Mutations in an antibody Fv designed against a WGR domain-containing protein

The target is a WGR domain-containing protein from Enterobacterales.

Target sequence: MPRFEKGTRFYTLTLEQDLLGDWVVVTVYGRTGSSLGQVRIHAFPDKGEAQRYFDAECVRRLKRGYLSASS

Starting Fv, numbered sequentially along each chain: VH: DVKLVESGGGLVKPGGSLKLSCAASGFKGSGPLQSWVRQTPEKRLEWVAIILSRLGLTYYSDSVKGRFTISRDNAKNTLYLQMSSLKSEDTAMYYCTRDRYRRGGTFGFDYWGQGTSVTVSS VL: DIQMTQSPASLSASVGETVTITCRASGNIGNYLAWYQQKQGKSPQLLVYNANNLADGVPSRFSGSGSGTQYSLKINSLQPEDFGSYYCQHLYQFPYTFGGGTKLEIK

This is the structural model for those sequences.
């Protein structure tokens, strides 16, 4: 599960199936050591679309100056 | 068809501990979010804690941080709330919740159990 | 933390009337807002998600609206089964705070 960091900010995401079998990308934005955070969930009818969204989000984080961290 | 069932509530003295359980049945999985919400005797709803299923991240309200621990057992499809250093302010009906999100990138707490009652009193 | 101010705290109305319940957020919540109904002795049930979308099985006489910091739940043509308590909740960021609730009673 990838994790991206920029200063104290982190962004992490996963691709999983929901309660009813739809494919979802779950994203979390936050600051390390803080109780503040946001969760966003994006649902897709098939895995291919979800995977493309997931991959695009990873590329976008790197373009915005986040560094990949071990996950 | 789907069901959440809380258990483990009771009467406890201040400073005591309880462990709440939430058994889930009829779901195909755990979903992205699992949460505890409580309702006080004054009927106020207070969000308590959340666990992000696959990421394993946990978040707590300030009122319980450091005293409560949310956890889950995937094999049993069970959510837990370990409560320690209980105070009279923790007296409430405790509900477990799960989200069902929809296309369009949003969610709400769709599924609630029936609740388990916790009373903290001398 | 973002606080939710819900009004009115209680409301009396007759079957067939239209009522509106409001929630104000202390900061912009980007339509990450839910409405719940709680009938006497029961758990809350989701009515509205994302400010204006009805949950499955919710009658079309319910509607949610608003944006930014101001949100409303409207119930057209009240039915006997609509009496109970209503709560808003934001899900914009942790903590996911609730409004204080509105008790809707039969007149």

All structures and binding outcomes described here are predicted by computation rather than measured.

Variant 1. VH G31T/L55P is predicted to bind more weakly than the starting design. G31 in CDR-H1 only grazes target E16 and L19, while L55 in CDR-H2 rests against target M1, T12 and T14. The variant has no reliable pose. Losing glycine's flexibility or adding a rigid proline could each distort a loop.

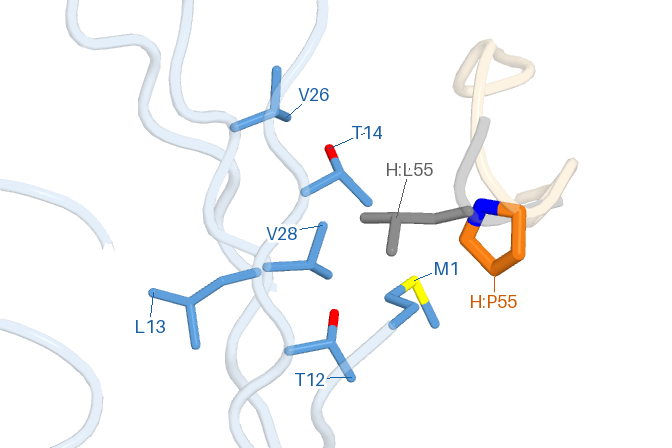
VH L55P near target M1, T12 and T14, with the old side chain gray, the new one orange and target residues blue. The close-ups each come from a single predicted structure, whose polar contacts are dashed; the text goes by what most predictions agree on, which may be fewer bonds.

Variant 2. For VH L52W/R54Q/R103K, predicted affinity is far lower. In CDR-H2, L52 lies against target V28 and V39, and R54 contacts target T14 and E16 and hydrogen-bonds to the L15 backbone. R103 in CDR-H3 is peripheral. No dependable complex emerges; tryptophan may crowd the valines, and glutamine removes a positive charge beside acidic E16.

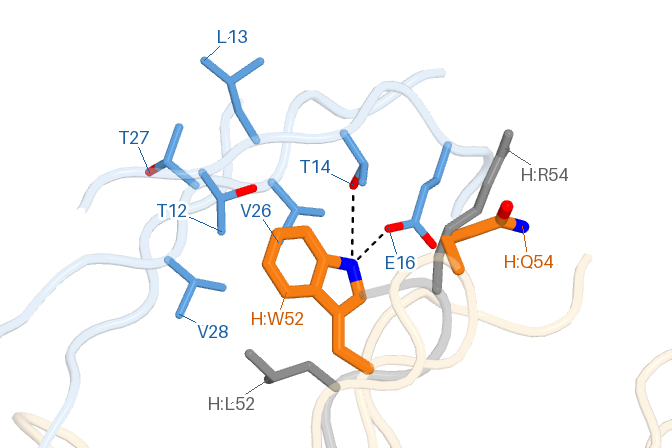
VH L52W/R54Q near target T14, E16, V26 and V28.

Variant 3. VH P32V/R102Y with VL Y32E is predicted to be very damaging. VH P32 sits on target V26 and I41, VH R102 brushes target A43, and VL Y32 both lies along and hydrogen-bonds to target R40. Glutamate could pair with that arginine but lacks the ring's broad surface. The pose is uncertain, and no single cause can be assigned.

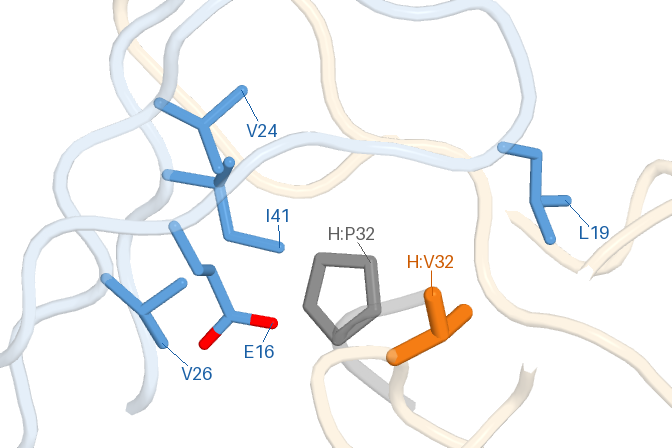
VH P32V laid onto the earlier design's pose, near target V26 and I41.

Variant 4. VH G29M/R54M is computed to be strongly unfavorable. G29 in CDR-H1 has only marginal contact with target L19. Methionine at VH 54 has neither arginine's charge nor a side-chain donor for the target L15 backbone. This may contribute, although the variant cannot be placed reliably and G29M may share the cost.

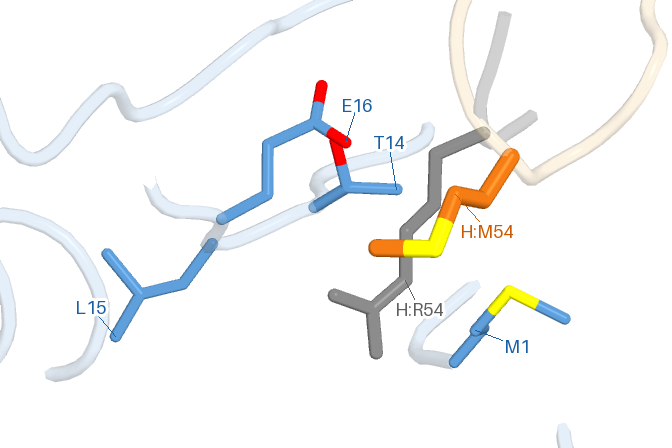
VH R54M near target T14, L15 and E16.

Variant 5. VH L52I/R54K is predicted to bind more tightly and becomes the best design so far. Isoleucine keeps the hydrophobic contact with target V28 and V39. Lysine stays positive beside target T14 and E16 and reaches M1, though the hydrogen bond to L15 is absent here. These small changes do not clearly explain the gain, and both mutations are carried forward.

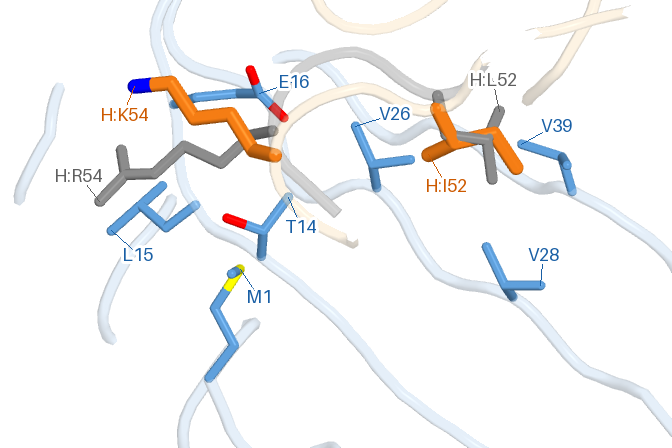
VH L52I/R54K near target M1, T14, E16, V28 and V39.

Variant 6. VH L57V/Y101R with VL Y92G has lower predicted affinity than variant 5. The shorter VH V57 nearly loses target V28. In CDR-H3, Y101 contacts target I41, and arginine extends this to D18, V24 and A43. VL G92 retains the backbone hydrogen bond to target R40. The wider contact brings no net benefit, perhaps because hydrophobic packing suffers.

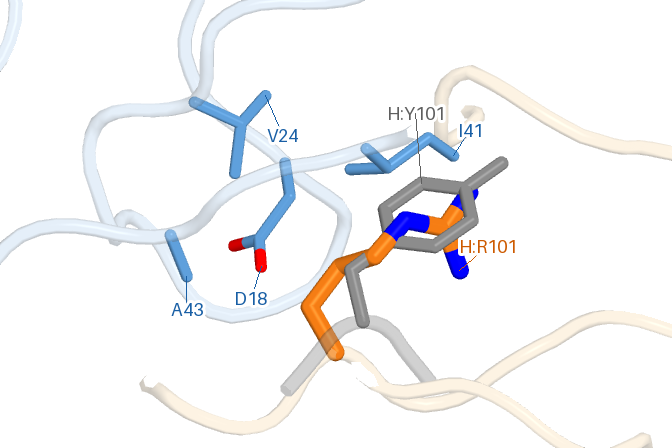
VH Y101R near target D18, V24, I41 and A43.

Variant 7. VL F94S is predicted to bind much more weakly. F94 in CDR-L3 forms a backbone-to-backbone hydrogen bond with target G37 and lies against G37 and V39. With serine, no credible pose is found. Since this is the only mutation, the large nonpolar ring probably helps anchor the loop.

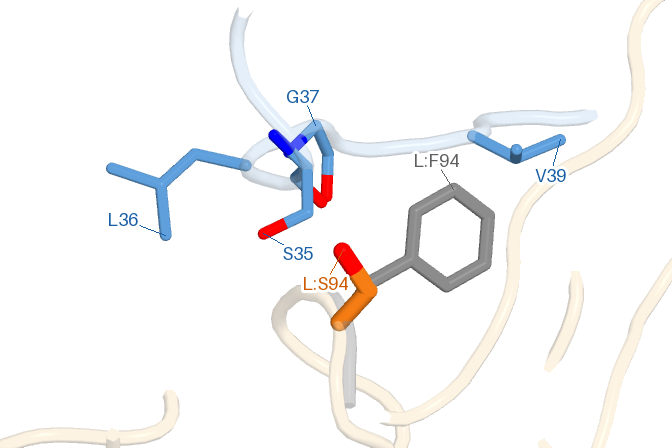
VL F94S laid onto the earlier design's pose, near target G37 and V39.

Variant 8. VH Y111R with VL F94M is computed to be unfavorable. Y111 in CDR-H3 rests on target L19, whereas arginine makes no lasting contact. VL M94 keeps the hydrogen bond and contact with target G37 but loses V39. Either loss of aromatic packing could account for the result.

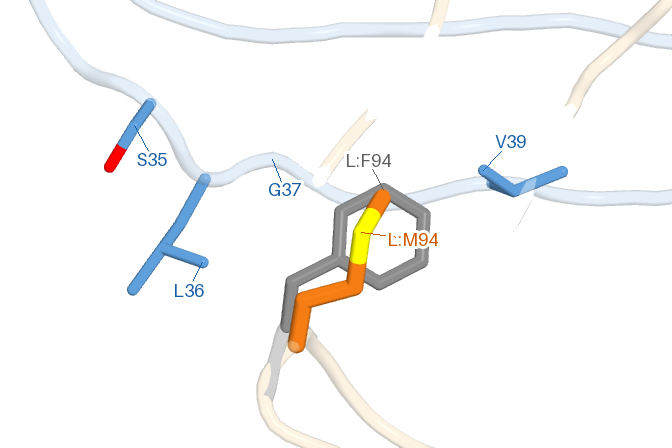
VL F94M near target G37 and V39.

Variant 9. VL Y92F is predicted to be tolerated, with essentially unchanged affinity. Both residues hydrogen-bond to target R40 through their own backbone, so the CDR-L3 tyrosine's hydroxyl appears dispensable. Variant 5 remains the best design so far.

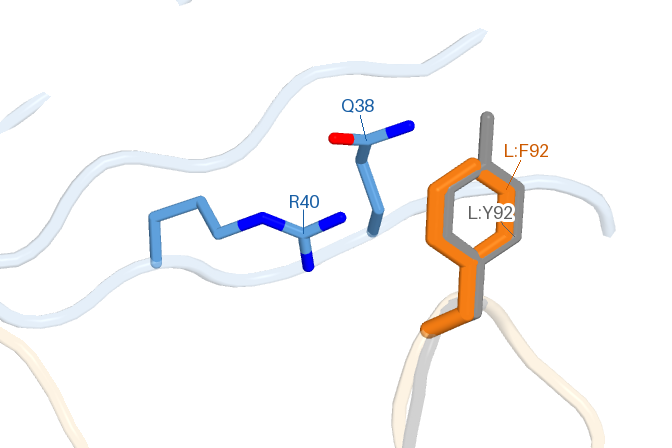
VL Y92F near target Q38 and R40.

Variant 10. With VH G29I/G105I, predicted affinity is lower. G105 in CDR-H3 makes a backbone-to-backbone hydrogen bond with target I41, and G29 skims target L19. Neither isoleucine holds a steady contact, and new CDR-H2 contacts with target V26 and E16 do not compensate. Branched side chains may disfavor the backbone shapes that these glycines allow.

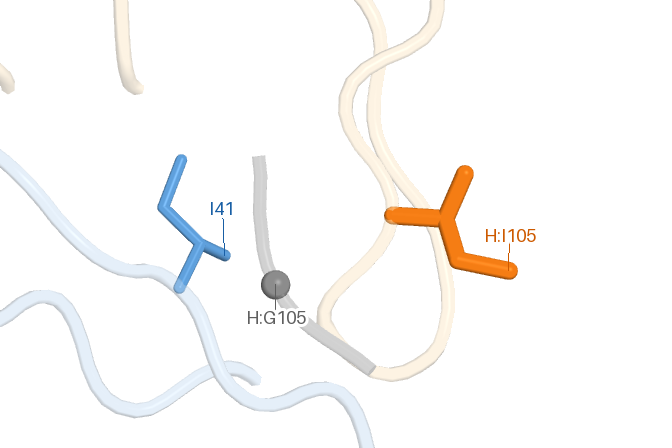
VH G105I near target I41.

Variant 11. VH L33A/Y101R is predicted to be damaging. L33 in CDR-H1 covers target V39 and I41, and alanine no longer reaches them. R101 keeps target I41 and adds acidic D18. Lost hydrophobic packing is a plausible cause, but Y101R also appears in variant 6 and is never tested alone.

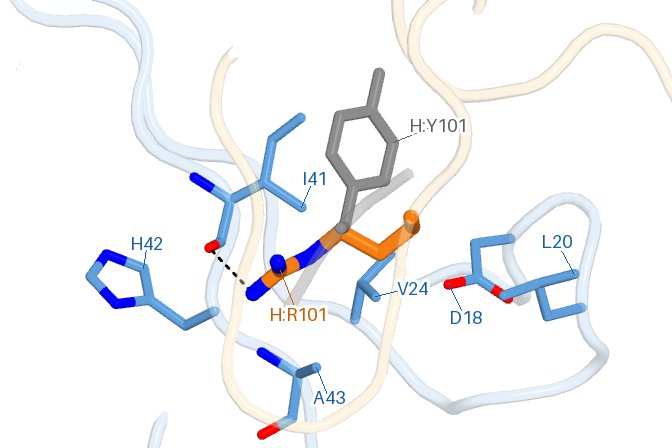
VH Y101R near target D18, V24 and I41.

Variant 12. VH G29K is computed to be favorable, and adding it to variant 5 gives the best design so far. Where glycine scarcely meets target L19, lysine lies along Q17, D18 and L19, and its backbone hydrogen-bonds to that of L19. VH K28 also gains target L20, and VH P32 gains D18. A long, positive side chain plausibly suits this acidic stretch. Methionine and isoleucine at this position were tested only alongside other mutations, so the role of charge remains an inference.

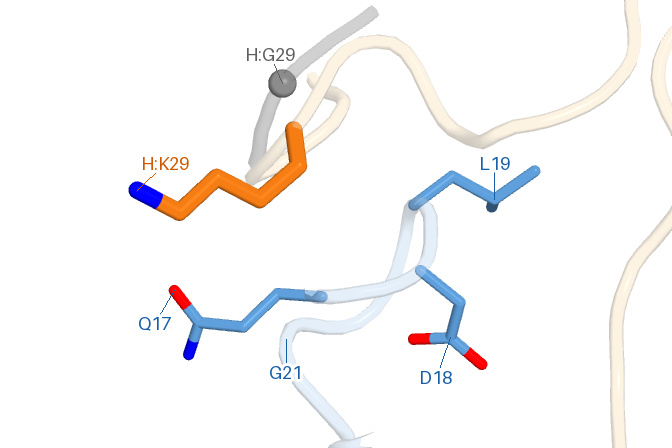
VH G29K near target Q17, D18 and L19.

Variant 13. VH S53G/R100H with VL Y96W is predicted to be advantageous relative to variant 12, and all three mutations enter the best design so far. In CDR-L3, tryptophan turns a glancing contact with target V39 into real packing. VH H100 keeps arginine's contact with target L20, and VH G53 just reaches target E16, where serine had no steady contact. VH K54 loses target T14 but gains a backbone hydrogen bond to E16, while VH P32 and Y59 gain target I41 and V28, respectively. Fuller hydrophobic coverage and a more pliable CDR-H2 may both help, but their contributions cannot be separated.

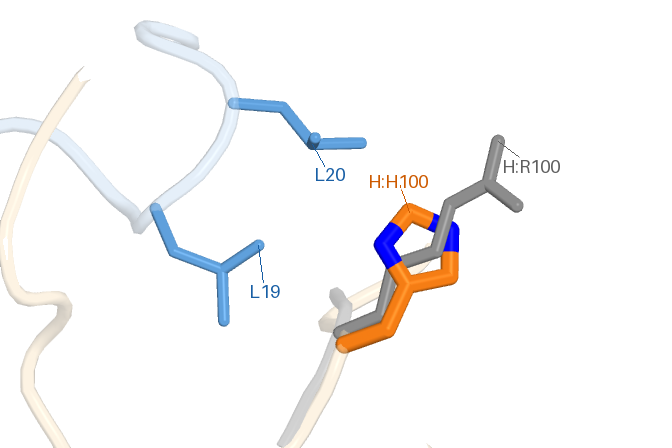
VH R100H near target L19 and L20.

Variant 14. VH K54L/L55V is predicted to bind more weakly than variant 13. L54 retains the contact and backbone hydrogen bond with target E16, but loses the charge and lysine's hydrogen bond to the target L15 backbone. V55 touches target M1 instead of T12 and T14. Either change could loosen CDR-H2 on these strands.

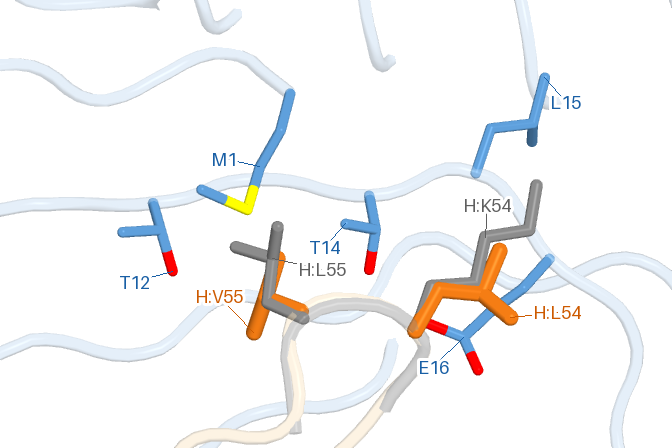
VH K54L/L55V near target M1, T12, T14, L15 and E16.

Variant 15. VL F94R lowers predicted affinity. Arginine keeps the interactions with target G37 and adds hydrogen bonds to the backbone of S35 and L36, but gives up phenylalanine's packing on Q38 and V39. VH L33 also loses target V39, and VH Y59 loses S35 and G37. The new polar bonds apparently cannot replace the nonpolar cover.

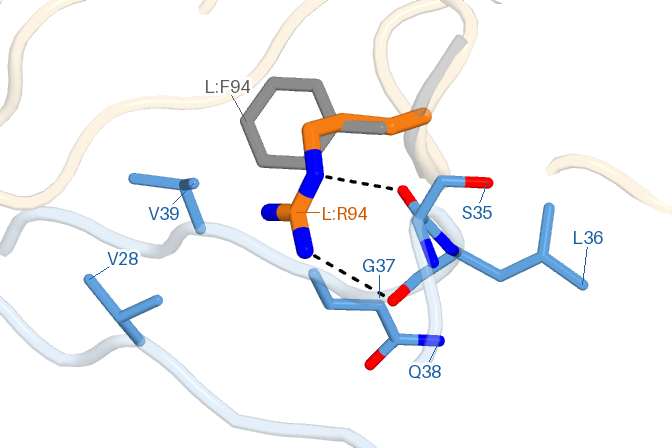
VL F94R near target S35, L36, G37, Q38 and V39.

Variant 13 is the best design overall, carrying VH G29K/L52I/S53G/R54K/R100H and VL Y96W. It has a confidently modelled interface and is predicted to bind far more tightly than the starting design.

Final sequence: VH: DVKLVESGGGLVKPGGSLKLSCAASGFKKSGPLQSWVRQTPEKRLEWVAIIIGKLGLTYYSDSVKGRFTISRDNAKNTLYLQMSSLKSEDTAMYYCTRDHYRRGGTFGFDYWGQGTSVTVSS VL: DIQMTQSPASLSASVGETVTITCRASGNIGNYLAWYQQKQGKSPQLLVYNANNLADGVPSRFSGSGSGTQYSLKINSLQPEDFGSYYCQHLYQFPWTFGGGTKLEIK

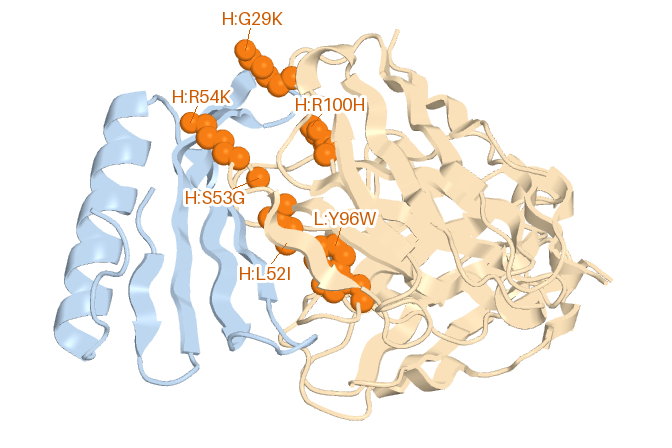
The final complex, with the target pale blue, the binder pale orange and side chains that differ from the start shown as orange spheres.

The predictions favor a binder that covers the hydrophobic strand residues V26, V28, V39 and I41 of the target. Aliphatic side chains at VH 32, 33, 52 and 57 do this alongside aromatic ones at VH 59, 101 and 107 and VL 94 and 96. VL F94 has the clearest support, since both lone replacements lower predicted affinity. Near target E16 and D18, the favored design has lysines at VH 54 and 29, with VH L55 on target T12 and T14. VH F27 and Y111 cover target L19, and VL Y32 engages target R40, while VL 92 accepts tyrosine or phenylalanine.

The predictions also favor keeping the backbone hydrogen bonds to target L19, G37 and R40, and argue against trading the ring at VL 94 for a small or charged side chain. More tentatively, because the mutations came in groups, they disfavor neutral residues at VH 54, shorter ones at VH 33, 55 and 57, arginine at VH 101 or 111, and added bulk at VH 52 or 105.